Nanobody design against a Bacillaceae thioredoxin

The site on this Bacillaceae thioredoxin posed a problem of mixed chemistry. Nonpolar side chains from helices and strands lay among charged and amide groups, so a binder had to cover greasy surface without stranding polar atoms that would otherwise be in water. All structures and binding outcomes described here came from computational prediction, and none was measured.

Target sequence: MIDLSKEDIARFISTEKTGLIYFYTPICGTCQMASKMLEVVAQLTPTIKIGKADLNYMPELAKQFEVISVPCLLIIKDGVIVEKVFAFHSVLFLQDKVNQHLL

Starting nanobody, 126 residues: QVQLQESGGGLVMTGGSLRLSCAVSGRTSSLDRMAWFRQAPGKEREFVSGMWLISGLTYSADSVKDRFTISRDKTKNTVYLQMNSLKPEDTAVYYCAAARPGPGPLGLRESLMNYWGQGTQVTVSS

Modelled complex:
């Protein structure tokens, strides 16, 4: 997964990109497992861009994009959030979400 | 209702600077994005620079990102475009635009804007 700055996120949305943005913080206990699941999703769907963002460096985006907790996955199609995922049940669950919205 | 009024346009020499202002009146709490667009004679209107108002996040077109800066004064309900190192190709009518919230975060493209100002002319001469 690629590390995203808030400037990278602004460009992604404004140039109407398609992919996944994963929000986390270093002290988030469940974010370690969420990150592992997303690394597997990245290997299984290499055509889909997956970036990660440390919300500590961009807390204002939590309010703007209504990221109410971490881990949070934004599924983005053509610059528009089509779903936010807070419960990362399994790799299969996440892959089904990617297939449903992006493939 | 929301009303947008641009000001600060004019004639300037190549390499010069201008600051455009967009005064916002009405139900400003119903807005979540503001942006500047421009239209040169015979060309389509194009995006210049924009801001997501809740976060303060900004984005500018590659052609201007090192020269133009969008900013906001919340106390005056005013958005600015600081334009530095102006070039003749920056000559255009500059429009302020604003958008209401929608489902999920939305970008800054022209078709997403709900309110438009009347525009202010910027002319950059050699």
């Amino acid at each position: 997964m690629i590390d995203l700055s808030k400037e990278d996120i602004a460009r992604f949305i404004s140039t109407e990109k398609t992919g996944l943005i994963y929000f986390y913080t270093p002290i988030c206990g469940t974010c370690q497992m969420a990150s592992k699941m997303l690394e597997v999703v990245a290997q299984l769907t290499p055509t889909i861009k997956i970036g990660k963002a440390d919300l500590n460096y961009m807390p204002e985006l939590a309010k703007q994009f209504e990221v109410i907790s971490v881990p949070c996955l934004l599924i983005i199609k053509d610059g528009v959030i089509v779903e936010k995922v807070f419960a990362f049940h399994s790799v299969l669950f996440l892959q089904d979400k990617v297939n449903q919205h992006l493939l | 209702q929301v009303q947008l009024q641009e000001s600060g346009g004019g004639l300037v020499m190549t390499g010069g600077s201008l600051r455009l202002s967009c005064a916002v009146s009405g139900r400003t709490s119903s807005l979540d994005r503001m942006a500047w667009f421009r239209q040169a004679p015979g060309k389509e209107r194009e995006f210049v620079s924009g801001m997501w108002l809740i976060s303060g996040l900004t984005y500018s077109a590659d052609s201007v990102k090192d020269r133009f800066t969008i900013s906001r004064d919340k106390t005056k309900n005013t958005v600015y475009l600081q334009m530095n190192s102006l070039k003749p190709e920056d000559t255009a009518v500059y429009y302020c635009a604003a958008a209401r919230p929608g489902p999920g975060p939305l970008g800054l493209r022209e078709s997403l804007m709900n309110y438009w100002g009347q525009g202010t002319q910027v002319t950059v001469s050699s």

Residues are numbered sequentially along each chain, not by an antibody scheme. At the start, binder W52, I54, S55, L57 and Y59 in CDR2 covered helical surface around target A10 and Q64, and framework D62 formed a salt bridge with target R11. CDR3 reached target F65, V80, I81 and E16. Each candidate was built from, and compared with, the best design up to that point, called the parent sequence.

The first candidate was S55A+N114D. Binder S55 in CDR2 had rested against target E60 and Q64, hydrogen bonding to Q64 through both backbone and side chain, while N114 in CDR3 had no steady contact. The predicted grip on the target tightened greatly, and this became the parent sequence. A55 kept the packing and backbone bond, D114 remained away from the target, and binder D32 gained a backbone hydrogen bond to Q64. The serine hydroxyl may not have repaid the cost of shedding water, though the two replacements were not separated.

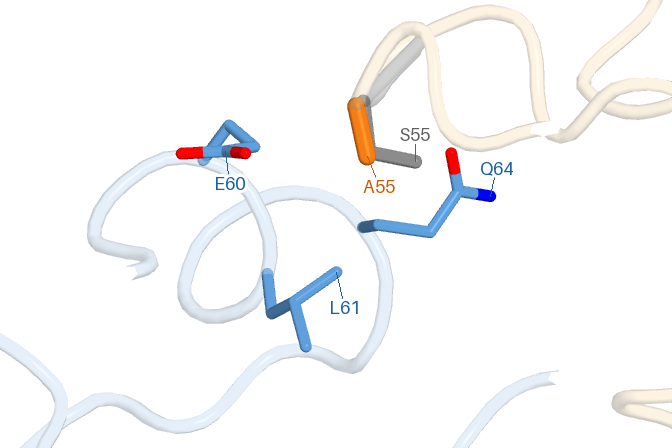
Binder S55A beside target E60, L61 and Q64, with the old side chain in gray, the new one in orange and target residues in blue. The close-ups each come from a single predicted structure, whose polar contacts are dashed; the text follows the consensus of the predictions, so the two can differ.

W52T+Y59S replaced two CDR2 aromatics, W52 having packed against target A10 and Q64, and Y59 against A10, R11 and S14. The computed binding verdict was strongly unfavorable. The nanobody moved, placing T52 against target P26, I27 and N56 and losing the salt bridge to R11. Small polar side chains probably could not replace the broad surface that the rings had laid over the helices.

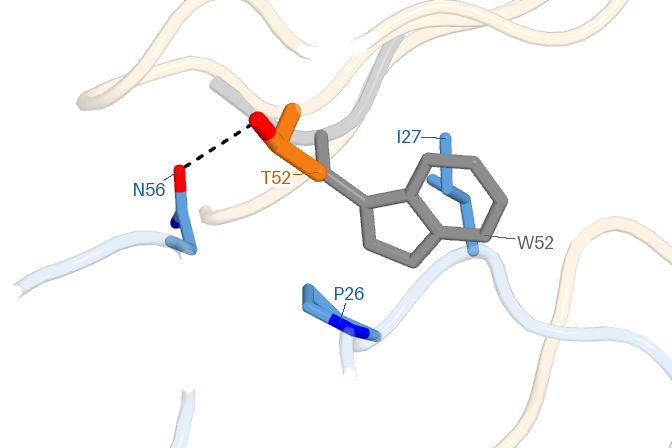
W52T with target P26, I27 and N56, the old binder laid onto the new pose.

L57M+P103A+G104L+L108F altered both CDR2 and CDR3. Binder L57 had contacted target K6 and A10, G104 had shared a backbone hydrogen bond with I81, and P103 and L108 had only grazed I81 and S14, respectively. Introducing the set gave no real shift in predicted binding, and it was not retained. M57 additionally reached target L61 and F65, L104 lay along I81 to K84, and F108 packed against S14. However, the backbone bond at 104 disappeared and binder L106 lost target I13 and F65, so gains and losses may have cancelled.

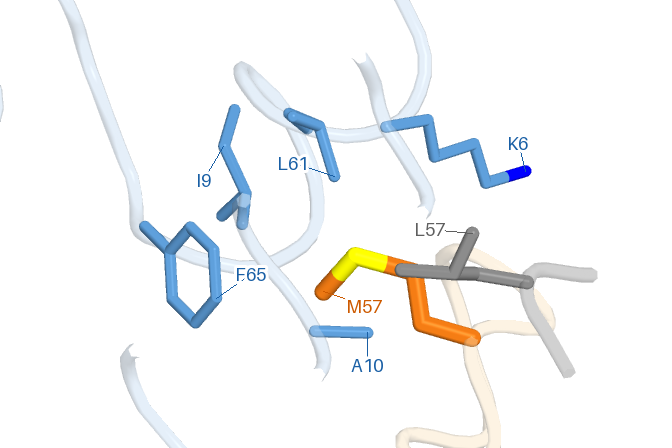
L57M with target K6, I9, A10, L61 and F65.

In W52F+I54F+Y59G+R109Y, the replacements at binder 52 and 59 came with two others. I54 had packed against target K63 and Q64, and R109 in CDR3 had formed a salt bridge with E16 and a hydrogen bond to the D78 backbone. Once these were introduced, the modelled interaction weakened sharply. F54 preserved the isoleucine's contacts, but the pose shifted, F52 left target A10, G59 scarcely reached S14, and Y109 lay against V80. The salt bridges to R11 and E16 both went. Loss of aromatic cover over A10 was one plausible cause among several.

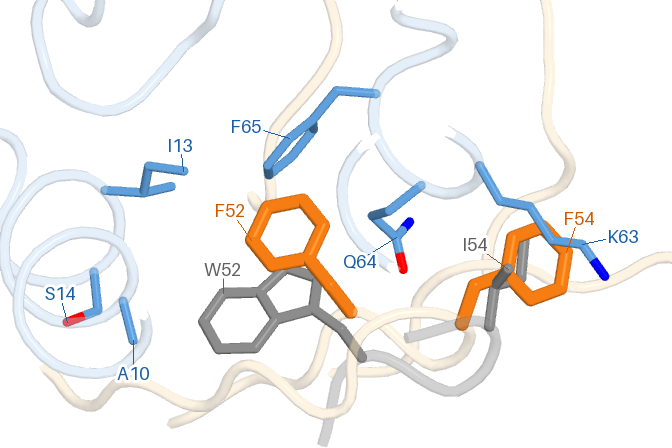
W52F and I54F with target A10, I13, S14, K63, Q64 and F65.

G104I+P105F+G107M+R109H was confined to CDR3. Binder G104 and R109 had supplied the bonds to target I81, E16 and D78, while P105 had brushed V80 and G107 had brushed I13 and G79. Predicted binding strength was far lower than for the parent sequence. No reliable bound arrangement emerged. Glycine permits backbone angles that other residues resist, so losing both glycines while adding bulk may have kept the loop from fitting.

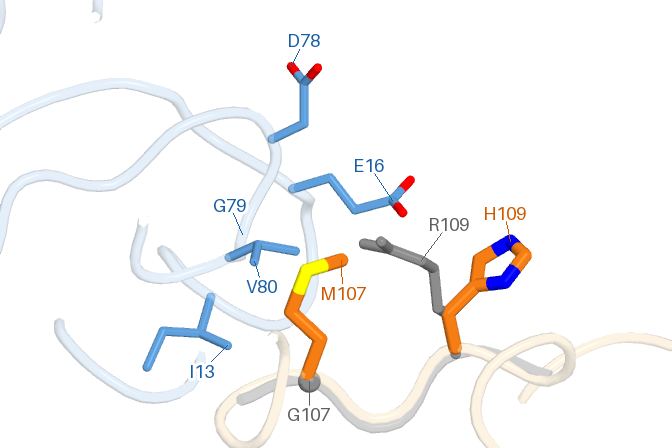
G107M and R109H laid onto the earlier design's pose, with target I13, E16, D78, G79 and V80.

P105V replaced only the CDR3 proline that had lightly touched target V80. Swapping it in left a stronger predicted binder, which became the parent sequence. V105 had no steady target contact, although binder L57 now reached target L61. The contacts offered little explanation, but removing the proline ring may have let the loop settle more comfortably.

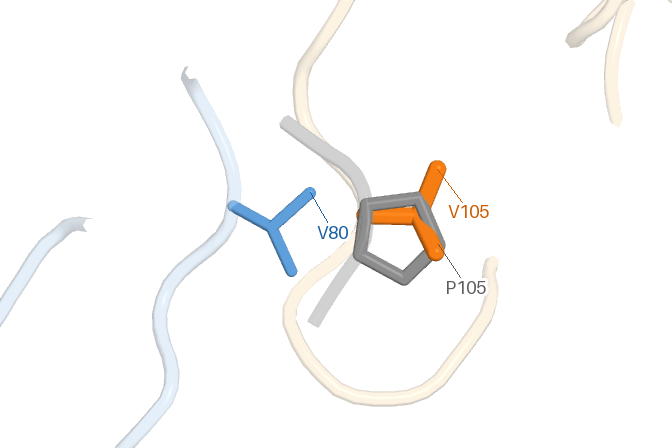
P105V near target V80.

L106I+R109G changed the CDR3 leucine lying against target I13, F65 and I81, along with the arginine paired with E16. The modelled grip loosened, and the parent sequence stayed. I106 kept the leucine's partners and added target I76, and both I106 and G107 formed backbone hydrogen bonds with G79. Binder S111 hydrogen bonded to E16, but the salt bridge was gone, as was the contact between binder L57 and target L61. In this setting, those losses may have outweighed the closer fit.

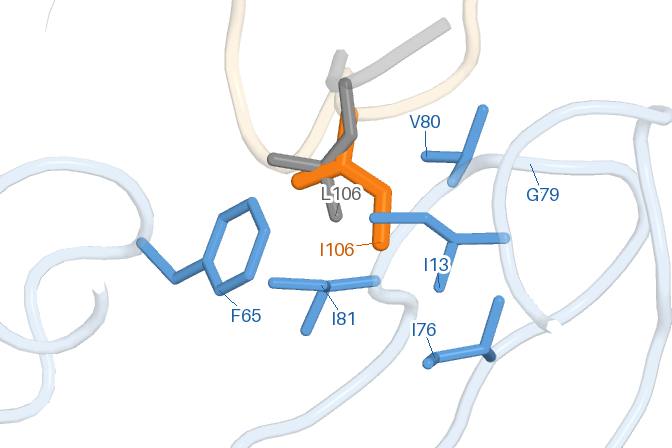
L106I with target I13, F65, I76, G79, V80 and I81.

W52F+L106F put phenylalanine in place of the binder tryptophan on target A10 and Q64 and the leucine on I13, F65 and I81. The predicted verdict on binding was heavily unfavorable. F52 kept its partners and added target I13, whereas F106 lost I13. A rigid ring may have fitted the hydrophobic patch less well than a branched chain, or the smaller aromatic at 52 may have covered too little.

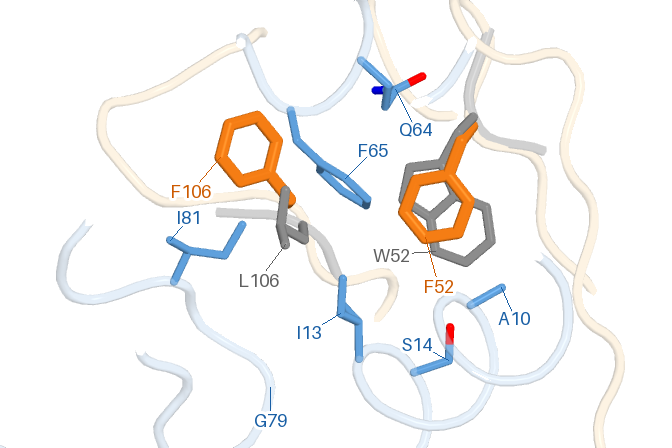
W52F and L106F with target A10, I13, S14, Q64, F65, G79 and I81.

P101A+L106I+R109G+S111E revisited binder L106, on the hydrophobic patch, and R109, paired with target E16, adding replacements at two CDR3 positions without steady contacts. Introducing all four improved predicted binding, and they were carried forward as the parent sequence. I106 again reached target I76, and the backbone bonds to G79 returned. Binder L112 packed against G79 and D32 hydrogen bonded to Q64, while A101, G109 and E111 had no steady partners. Because L106I+R109G alone had done worse on the same parent sequence, P101A, S111E or both made the difference, perhaps by changing the loop's preferred shape. The E16 salt bridge was evidently not essential in the model.

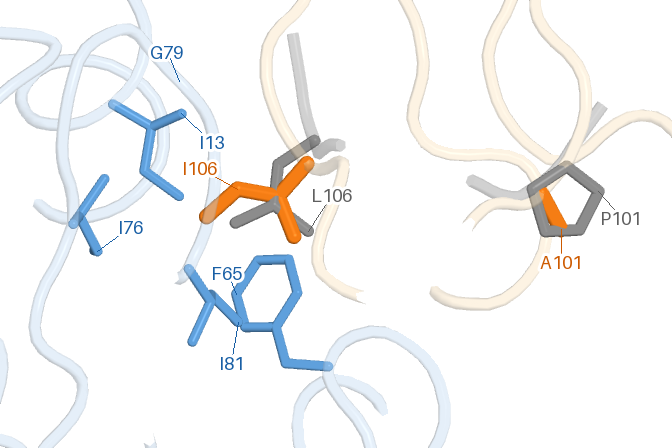
L106I and P101A with target I13, F65, I76, G79 and I81.

P103L replaced a CDR3 proline that had only skimmed target V80. With leucine introduced, the predicted interaction persisted essentially unaltered, and the parent sequence was kept. L103 skimmed V80 in the same way, suggesting that extra nonpolar surface here had little to bury against.

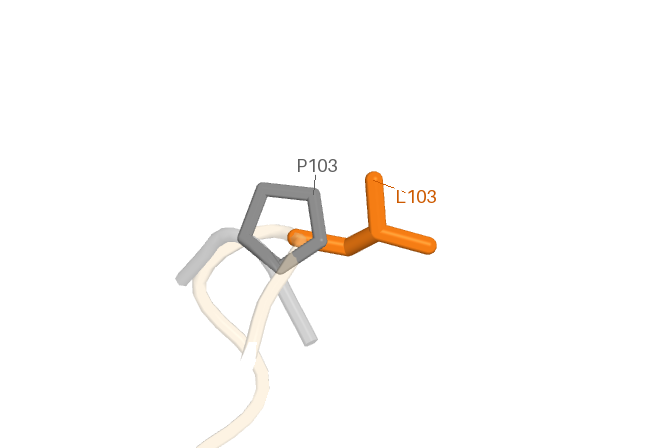
P103L, with no target residue close enough to be drawn.

D32S+I106L changed the CDR1 aspartate that had hydrogen bonded to target Q64 and the isoleucine that had packed against I13, F65, I76 and I81. Computed binding strength was lower than for the parent sequence. S32 bonded to Q64 through its backbone, and L106 retained all the isoleucine's contacts, including the backbone bond to G79. The carboxylate may have been a better partner for the glutamine amide, or isoleucine a subtly better fit, but the pairing left this unresolved.

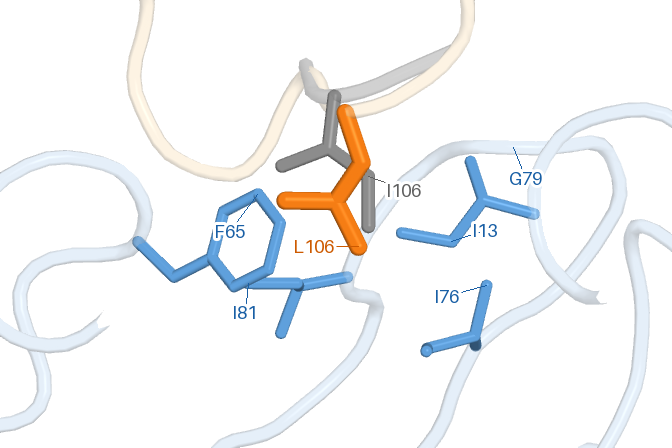
I106L with target I13, F65, I76, G79 and I81.

L112E put a charge in place of the CDR3 leucine resting on target G79. The swap left an about equally good predicted binder and was not carried forward. E112 made only glancing contact with target D78, while binder I106 picked up packing against G79 and L57 against L61. Position 112 was probably peripheral enough for a carboxylate to stay in water.

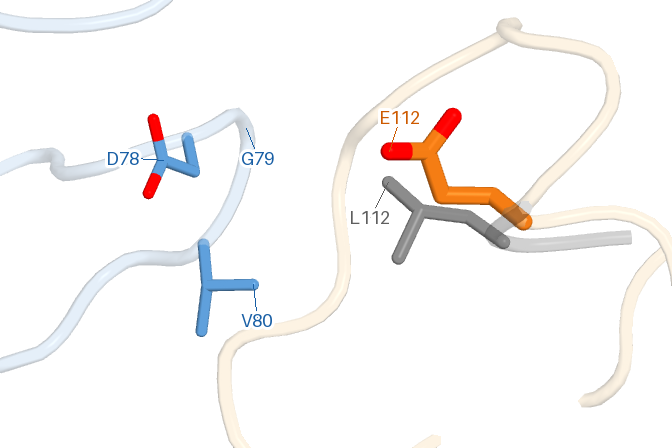
L112E with target D78, G79 and V80.

D32H+A55S changed two binder residues that had hydrogen bonded to target Q64, with A55 also packing against E60 and Q64. The predicted grip loosened markedly. H32 still bonded to Q64, and S55 restored the side-chain hydrogen bond of the starting design, so lost bonds did not explain the decline. The result fitted the idea that a hydroxyl at 55 was costly, although histidine could have contributed.

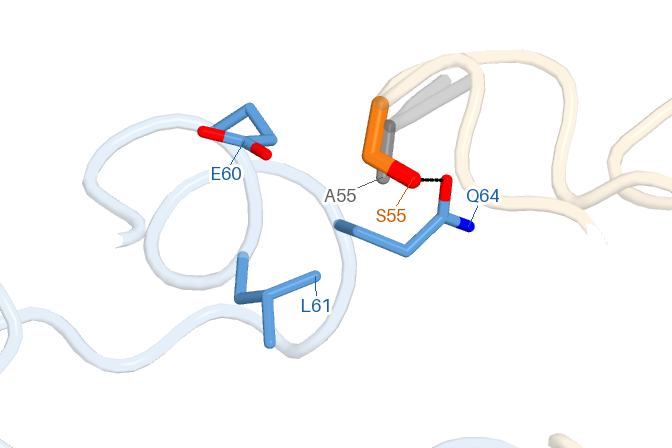
A55S with target E60, L61 and Q64.

W52F+I106F replaced the binder tryptophan, by then on target A10, I13 and Q64, and the isoleucine on the hydrophobic patch. The modelled binding verdict was decidedly unfavorable. F52 traded target I13 for F65, and F106 kept F65 and I81 but lost I13, I76 and the backbone bond to G79. Binder D32 also lost its bond to Q64. As with the earlier phenylalanine pair, the ring at 106 missed I13, suggesting a poor match in shape, though W52F again shared the result.

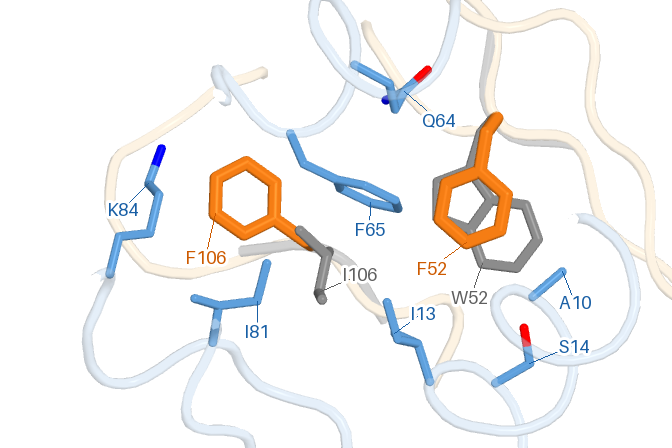
I106F and W52F with target A10, I13, S14, Q64, F65, I81 and K84.

G107Y+L108N replaced the CDR3 glycine whose backbone had bonded to target G79 and the neighboring leucine that had grazed S14. Introducing them brought a steep decline in predicted binding. The model found no dependable pose, as had happened with the set containing G107M. A large side chain at 107 probably interfered with the close approach of the two backbones, although it was never tested alone.

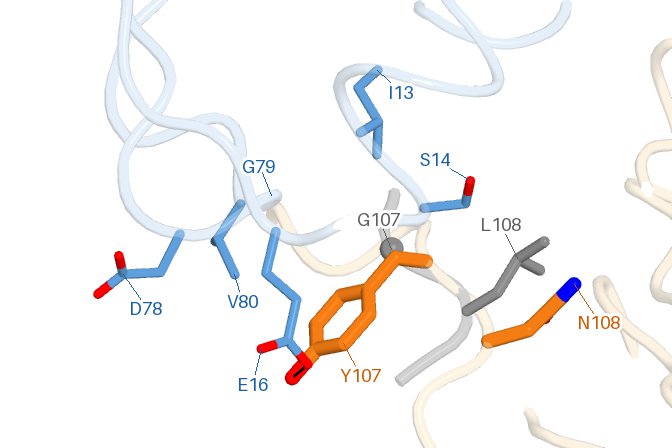
G107Y and L108N with target I13, S14, E16, D78, G79 and V80.

A55S+I106L restored two starting residues, replacing the binder alanine against target E60 and Q64 and the isoleucine against I13, F65, I76 and I81. Once they were introduced, the computed interaction weakened greatly. Both positions kept their contacts and S55 added its hydrogen bond to Q64, but binder D32 lost its own. Serine had now accompanied two large declines and its removal a large gain, making alanine the likely preference at 55 despite the lack of an isolated test.

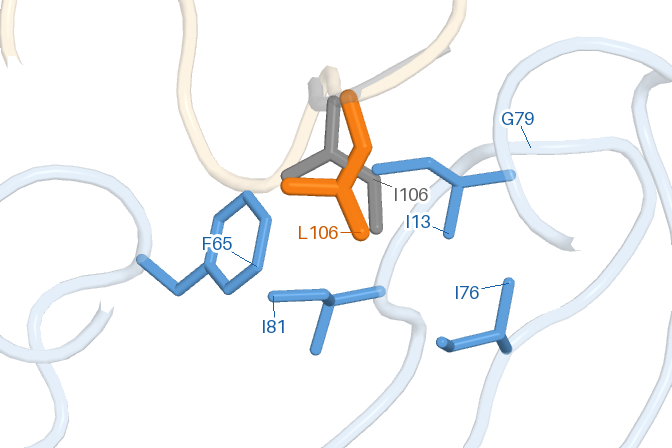
I106L with target I13, F65, I76, G79 and I81.

L53Y+L57P+I106V+L108R spanned CDR2 and CDR3. Binder L53 and L108 had only brushed target Q64 and S14, respectively, whereas L57 had packed against K6 and A10, and I106 against the hydrophobic patch. Predicted binding strength fell far below that of the parent sequence. No trustworthy pose was available to show why. Proline might have distorted CDR2 and valine might have underfilled the patch, but no single replacement could be blamed.

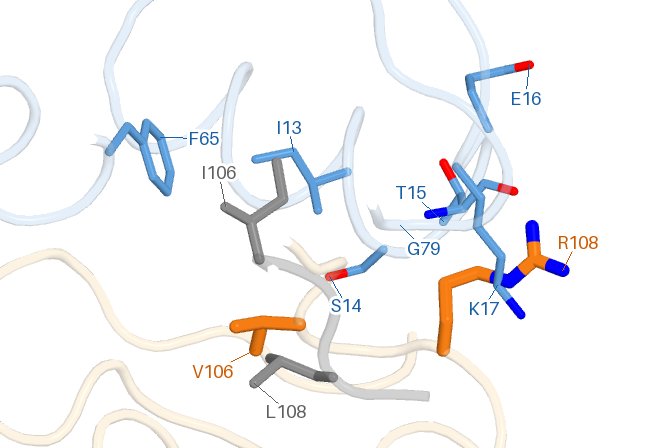
I106V and L108R laid onto the earlier design's pose, with target I13, S14, T15, E16, K17, F65 and G79.

The best design overall therefore carried S55A+P101A+P105V+L106I+R109G+S111E+N114D. It was predicted to bind far better than the start, with a confidently modelled interface.

Final sequence: QVQLQESGGGLVMTGGSLRLSCAVSGRTSSLDRMAWFRQAPGKEREFVSGMWLIAGLTYSADSVKDRFTISRDKTKNTVYLQMNSLKPEDTAVYYCAAARAGPGVIGLGEELMDYWGQGTQVTVSS

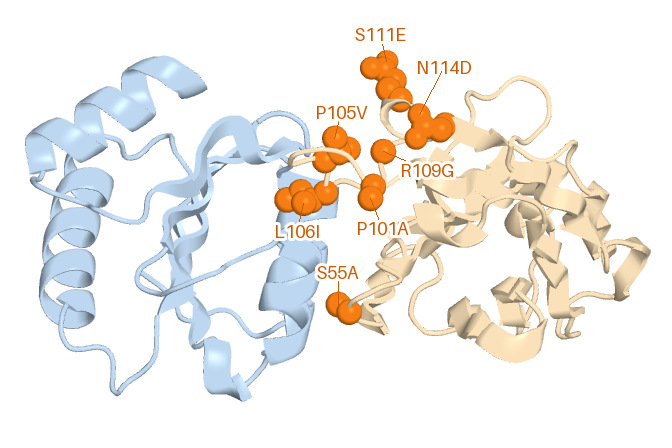
The final complex, with the target in pale blue, the binder in pale orange and side chains that differ from the start as orange spheres.

The predictions favored a binder that held the target in two places. On the helices, they favored large aromatics, W52 and Y59, over target A10, I13 and S14, with nonpolar I54 and L57 alongside and D62 paired with target R11. Around target Q64, they favored a small nonpolar residue at binder 55, backbone hydrogen bonds from 54 and 55, and probably aspartate at 32. On the patch formed by target I13, F65, I76 and I81, they favored a branched aliphatic residue at binder 106, isoleucine in the best design, with glycines at 104 and 107 bringing the backbone against target I81 and G79.

The predictions argued against shrinking the CDR2 aromatics, restoring serine at 55, placing phenylalanine at 106 or adding bulk at 107, although each warning rested on combined replacements. Extra contacts did not reliably help, and binder 103 and 112 tolerated change without benefit. Valine in place of proline at 105 was the only gain traced to a single replacement, suggesting that the shape of CDR3 mattered even where a side chain made no steady contact with the target.